# Shaping a minibinder against the phosphohistidine phosphatase SixA

A tryptophan on a loop was the most distinctive residue of this site on SixA, a putative bacterial protein phosphohistidine phosphatase. The site continued across helices bearing valines and charged side chains to a strand with backbone available for pairing.

Target sequence: MKLYLIRHGEAVERGETVREEDRWLTAVGRDGFRANARRLAKKVVAPEVIVTSPLVRAVQTADILAEVLGFSGEVTVSQELAPGFSSEGLFRLAGVRGSPRSLAVVGHEPDLGEVFGRLLGRDGALPLKKGAIVALRLDSAESGTPARFLWMIQRGKKFRELPEPG

Starting minibinder, 89 residues: SSDRPSLVIVFRTSPSMTHEEAREQLIADVREAAAAEPRVRLISAEVRFPTDDIAIVIITVEVRGKRPEFRFGVIFDGVDKINIDLGIY

All structures and binding outcomes here were predicted, with no affinity measurements behind them. Each candidate was built on the baseline, the best design up to that point, and compared with it.

In the starting model, binder P50, T51 and I54 gathered around the tryptophan, target W24. The binder's fourth strand ran across the helices, while its fifth paired with target V75 and V77 through the backbone of K81, N83 and D85.

## The salt bridges and the helical valines

The first candidate was R71L/D85N. Binder R71, on the fourth strand, had formed a salt bridge with target D22 while lying against the like-charged R19. Binder D85, on the fifth, had bridged to target R97 in addition to its backbone bond with V77. Predicted affinity decreased sharply, and the binder could not be placed reliably. Removing the charges behind both bridges was a likely cause, although the two effects could not be separated.

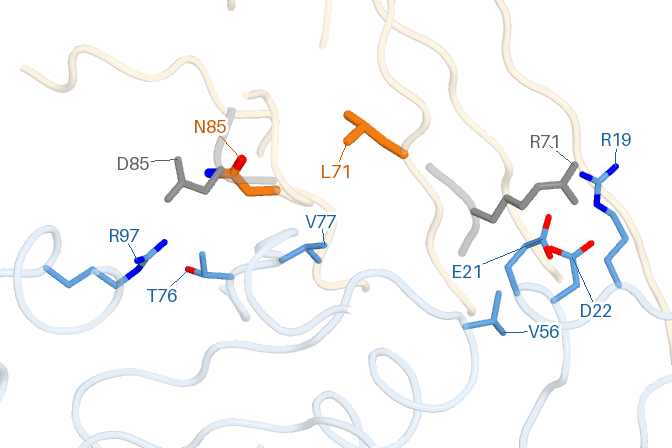
R71L/D85N laid onto the baseline pose, with old side chains gray, new ones orange and target residues, including R19, D22, V77 and R97, blue. These views use one predicted model apiece and draw its polar contacts as dashes; the discussion ignores those that don't recur across predictions.

R71K changed only the residue facing target D22 and R19, keeping its positive charge. This candidate scored far below the baseline and gave no trustworthy binding geometry. Charge alone seemed insufficient, perhaps because lysine lacks the reach and the flat, multiply hydrogen-bonding head of arginine.

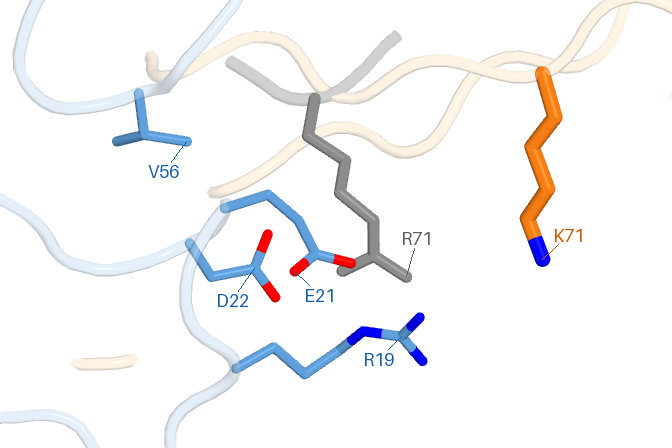
R71K superimposed on the baseline pose beside target R19, E21, D22 and V56.

Next along the strand, F72L replaced a binder ring that had rested on target V59. It was predicted to be severely damaging. The binder adopted another pose, in which L72 had no consistent partner. The ring's size or flatness may have helped seat this strand against the helix.

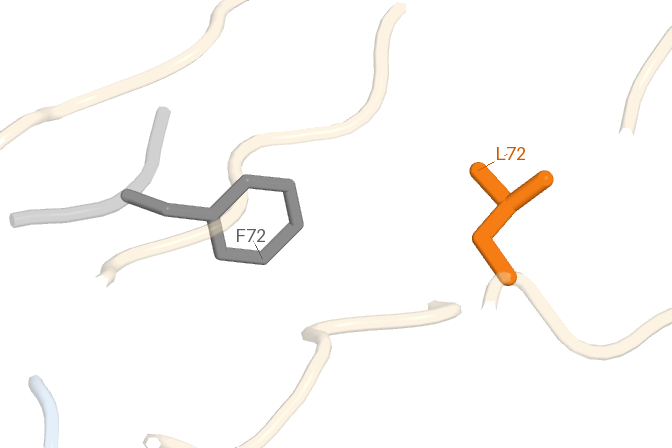
F72L, with the previous binder laid onto the new pose.

On the binder's third strand, I56R put a long, charged side chain where isoleucine had touched target V56. Predicted affinity decreased steeply, and no dependable complex emerged. Arginine was plausibly too large for the space, and its charge may have been unwelcome near target R19.

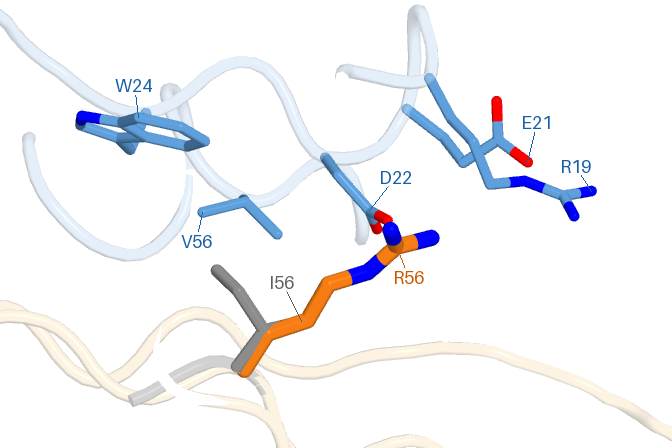
I56R placed on the baseline pose among target R19, E21, D22, W24 and V56.

R71H/F72L altered both the binder arginine that bridged to target D22 and the phenylalanine on target V59. The pair scored below the baseline. The binder sat differently, and neither new residue kept a stable hold on the target. The contacts did not explain why the penalty was milder than for F72L alone.

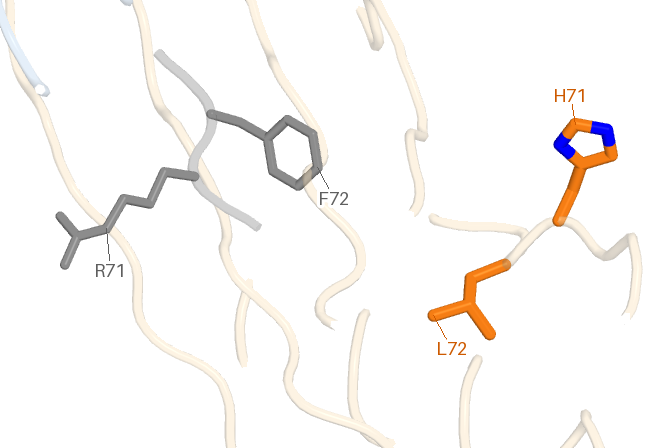
R71H/F72L, with the previous binder superimposed on the new pose.

## Around the tryptophan

With the starting design still the baseline, I75F introduced a ring on the binder's fourth strand, where isoleucine had leaned against target R30. Predicted affinity increased, and the substitution was carried forward. F75 retained R30 and also reached target W24 and Q60, suggesting that it filled space the isoleucine had left open. Elsewhere, binder N83 gained a hydrogen bond to target T76, while binder F72 eased away from V59.

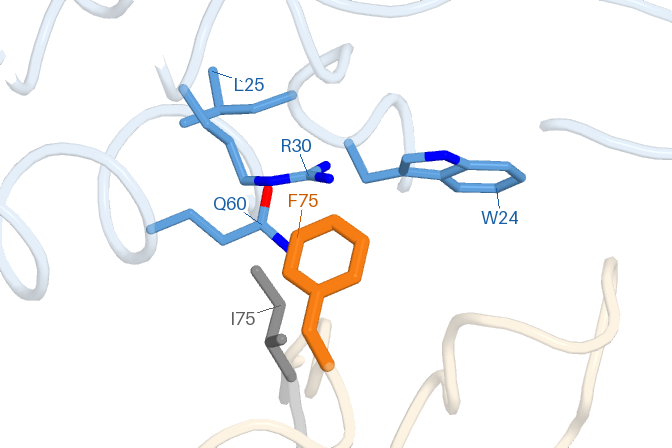
I75F with target W24, L25, R30 and Q60.

I54Q placed an amide on the binder's third strand, where isoleucine had lain against target W24. It was predicted to be tolerated, scoring about level with the baseline, and I54 was retained. Q54 stayed against W24 and hydrogen-bonded to target Q60. Binder D53 gained a salt bridge to target R30, and binder I56 and F72 settled onto the helical valines. However, binder T51 left W24 and binder K81 lost its backbone bond to target V75, so gains and losses may have cancelled.

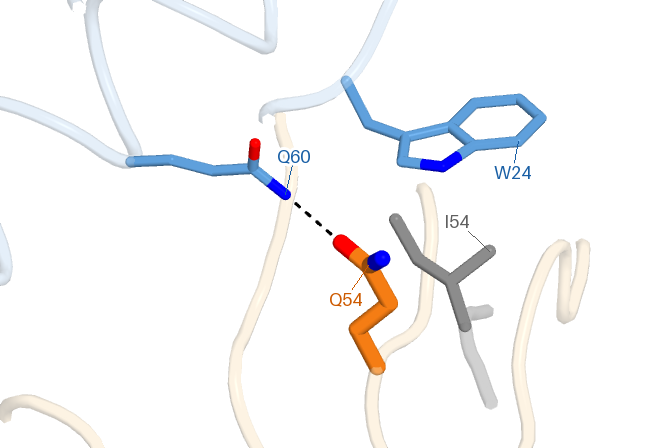
I54Q beside target W24 and Q60.

I54V shortened the same W24-facing isoleucine by one carbon. This was expected to reduce affinity. Valine no longer reached the tryptophan and only grazed target Q60, and the bond between binder N83 and target T76 disappeared. The position apparently needed enough length to meet the indole ring, which both isoleucine and glutamine supplied.

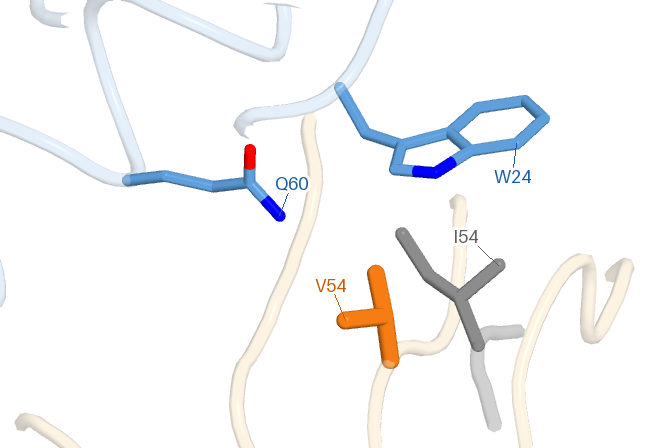
I54V beside target W24 and Q60.

## The middle of the fourth strand

F72I exchanged a binder ring that, in this baseline, only brushed target V56, V59 and V77. The candidate scored far below the baseline. Its pose changed, leaving I72 without a persistent contact. Since leucine had behaved similarly, hydrophobicity alone seemed inadequate, and the phenylalanine may have supported the shape of the binding face.

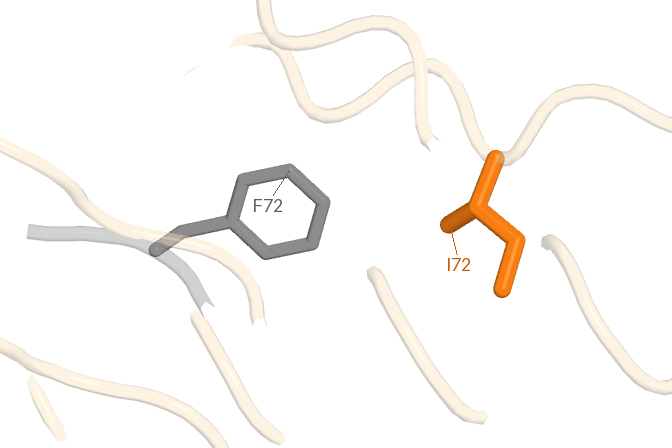
F72I, with the previous binder aligned to the new pose.

V74S put a small polar residue in place of a binder valine that had no regular contact with the target. Predicted affinity decreased greatly. Serine found no lasting partner either, and the binder moved to a different arrangement. Interface contacts offered no explanation, but valine favors strands and might have stabilized the binder's own fold.

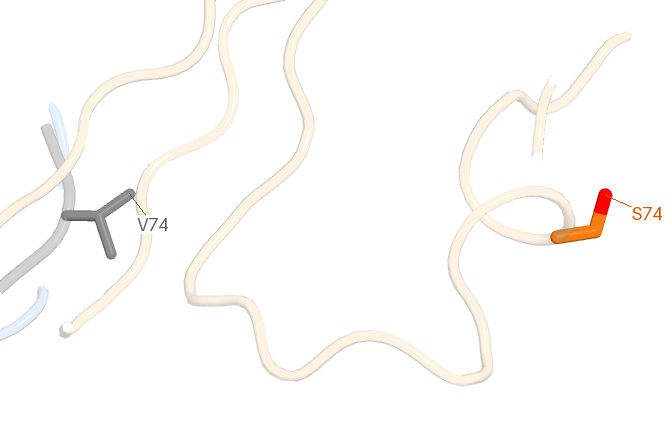
V74S, with the previous binder overlaid on the new pose.

## The acidic patch beside the paired strands

V8S/D80R combined substitutions on the binder's first and fifth strands. V8 had rested against target E74, and D80 had sat close to the similarly negative target D63. The combination was predicted to be advantageous and became the baseline, with I75F still in place. S8 hydrogen-bonded to E74, while R80 lay along D63 and formed a salt bridge with target E67. Binder N83 traded its bond to target T76 for contact with E74. Both substitutions plausibly suited this acidic surface, one offering a hydroxyl and the other reversing a repulsive charge, but neither was tested alone.

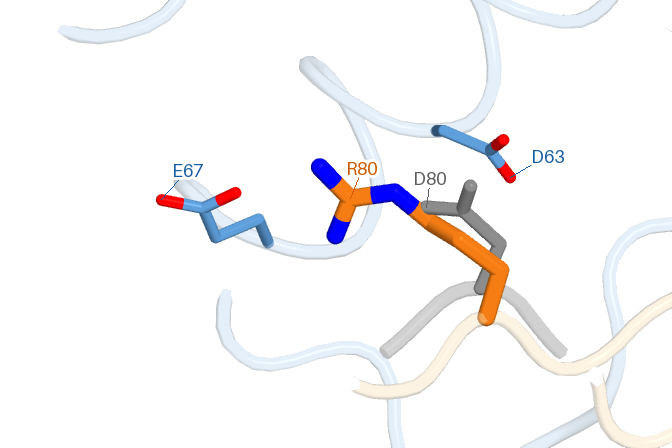
D80R with target D63 and E67.

## Between target D22, W24 and Q60

I56T introduced a smaller, polar side chain at a binder position that now rested on target D22. Predicted affinity decreased. Threonine only skimmed D22, although binder F72 regained its contact with target V59. Taken with I56R, this suggested a space best filled by a medium-sized nonpolar residue.

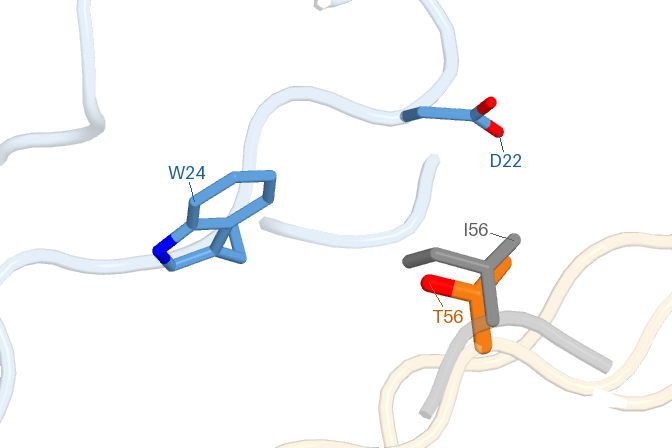
I56T near target D22 and W24.

R71M substituted a long, neutral side chain for the binder arginine lying against target R19 and bridging to D22. It scored below the baseline. Methionine contacted target E21 and D22, and binder R48 took over both the bridge to D22 and the unfavorable proximity to R19. That partial compensation may have limited the loss, though the earlier substitutions here had been made on a different baseline.

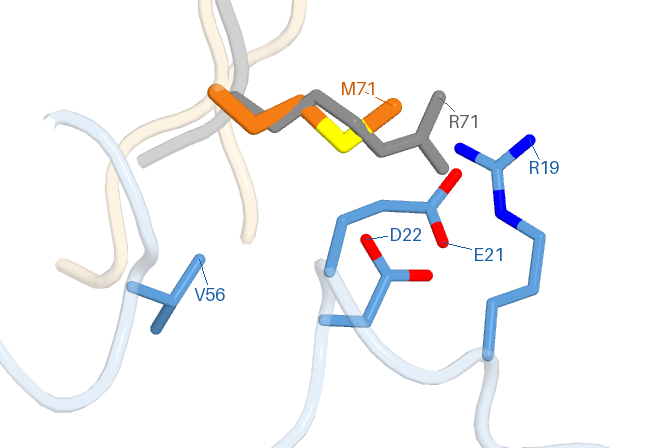
R71M among target R19, E21, D22 and V56.

G73I added a branched side chain to the binder's fourth strand, where glycine had made only glancing contact with target V56 and Q60. The substitution was expected to reduce affinity drastically. I73 pressed against target W24, V56 and Q60, and binder I82 and I88 picked up target V77 and E80, respectively, but binder F75 lost Q60. Despite the added contacts, the bulk probably disturbed a close fit that glycine had allowed.

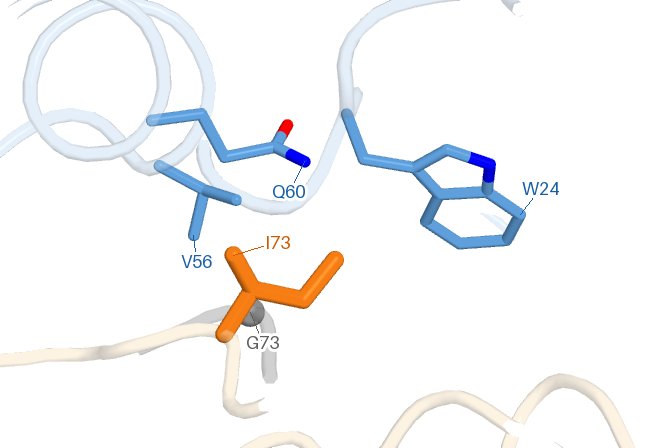
G73I with target W24, V56 and Q60.

I54Q, replacing the binder isoleucine against target W24, was then tried on the baseline carrying V8S/I75F/D80R. Predicted affinity increased, and the substitution was kept. Glutamine again lay against W24 and hydrogen-bonded to target Q60, but this time binder T51 and K81 held their contacts. The new bond seemed to come without the earlier trade-off, suggesting that its value depended on the rest of the binder.

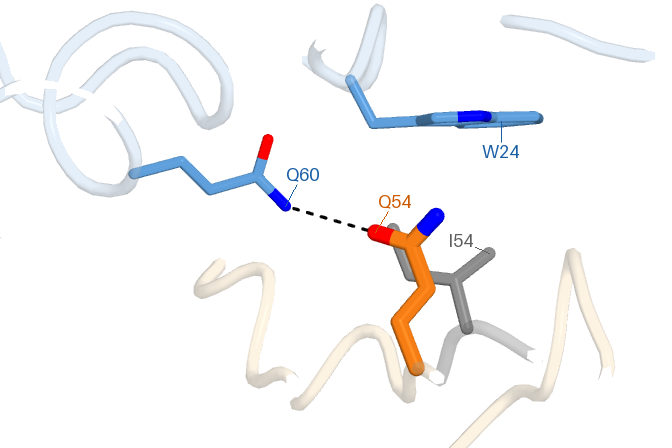
I54Q alongside target W24 and Q60.

## The whole interface

The best design overall was V8S/I54Q/I75F/D80R, which scored far above the start and had a confidently modelled interface.

Final sequence: SSDRPSLSIVFRTSPSMTHEEAREQLIADVREAAAAEPRVRLISAEVRFPTDDQAIVIITVEVRGKRPEFRFGVFFDGVRKINIDLGIY

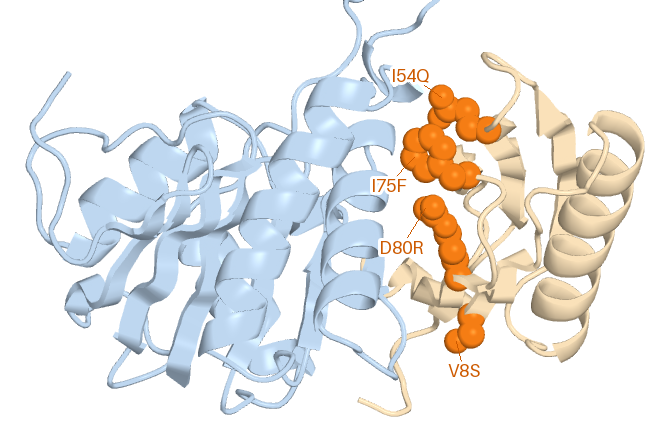
The final complex, with the target pale blue, the binder pale orange and side chains that differ from the start shown as orange spheres.

The predictions favored a binder that surrounded target W24 and paired with the target's strand. Binder P50, T51 and Q54 covered the tryptophan, with glutamine long enough to touch the ring and able to bond to target Q60. An aromatic residue at binder position 75 spanned target R30 and Q60. Binder K81, N83 and D85 supplied the backbone pairing, and the acidic side chain of D85 met target R97.

Along the acidic patch, the favored combination was a hydroxyl at binder position 8 and a positive residue at 80. In the final model R80 still lay on target D63, although its bridge to E67 was absent. Opposite target D22, the predictions preferred arginine at binder position 71 and isoleucine at 56.

They argued against replacing binder R71, even with lysine, against shortening position 54, and against a small polar or long charged residue at 56. They also favored keeping phenylalanine at 72, glycine at 73 and valine at 74. These binder residues touched the target lightly or not at all, yet every substitution tried there lowered predicted affinity.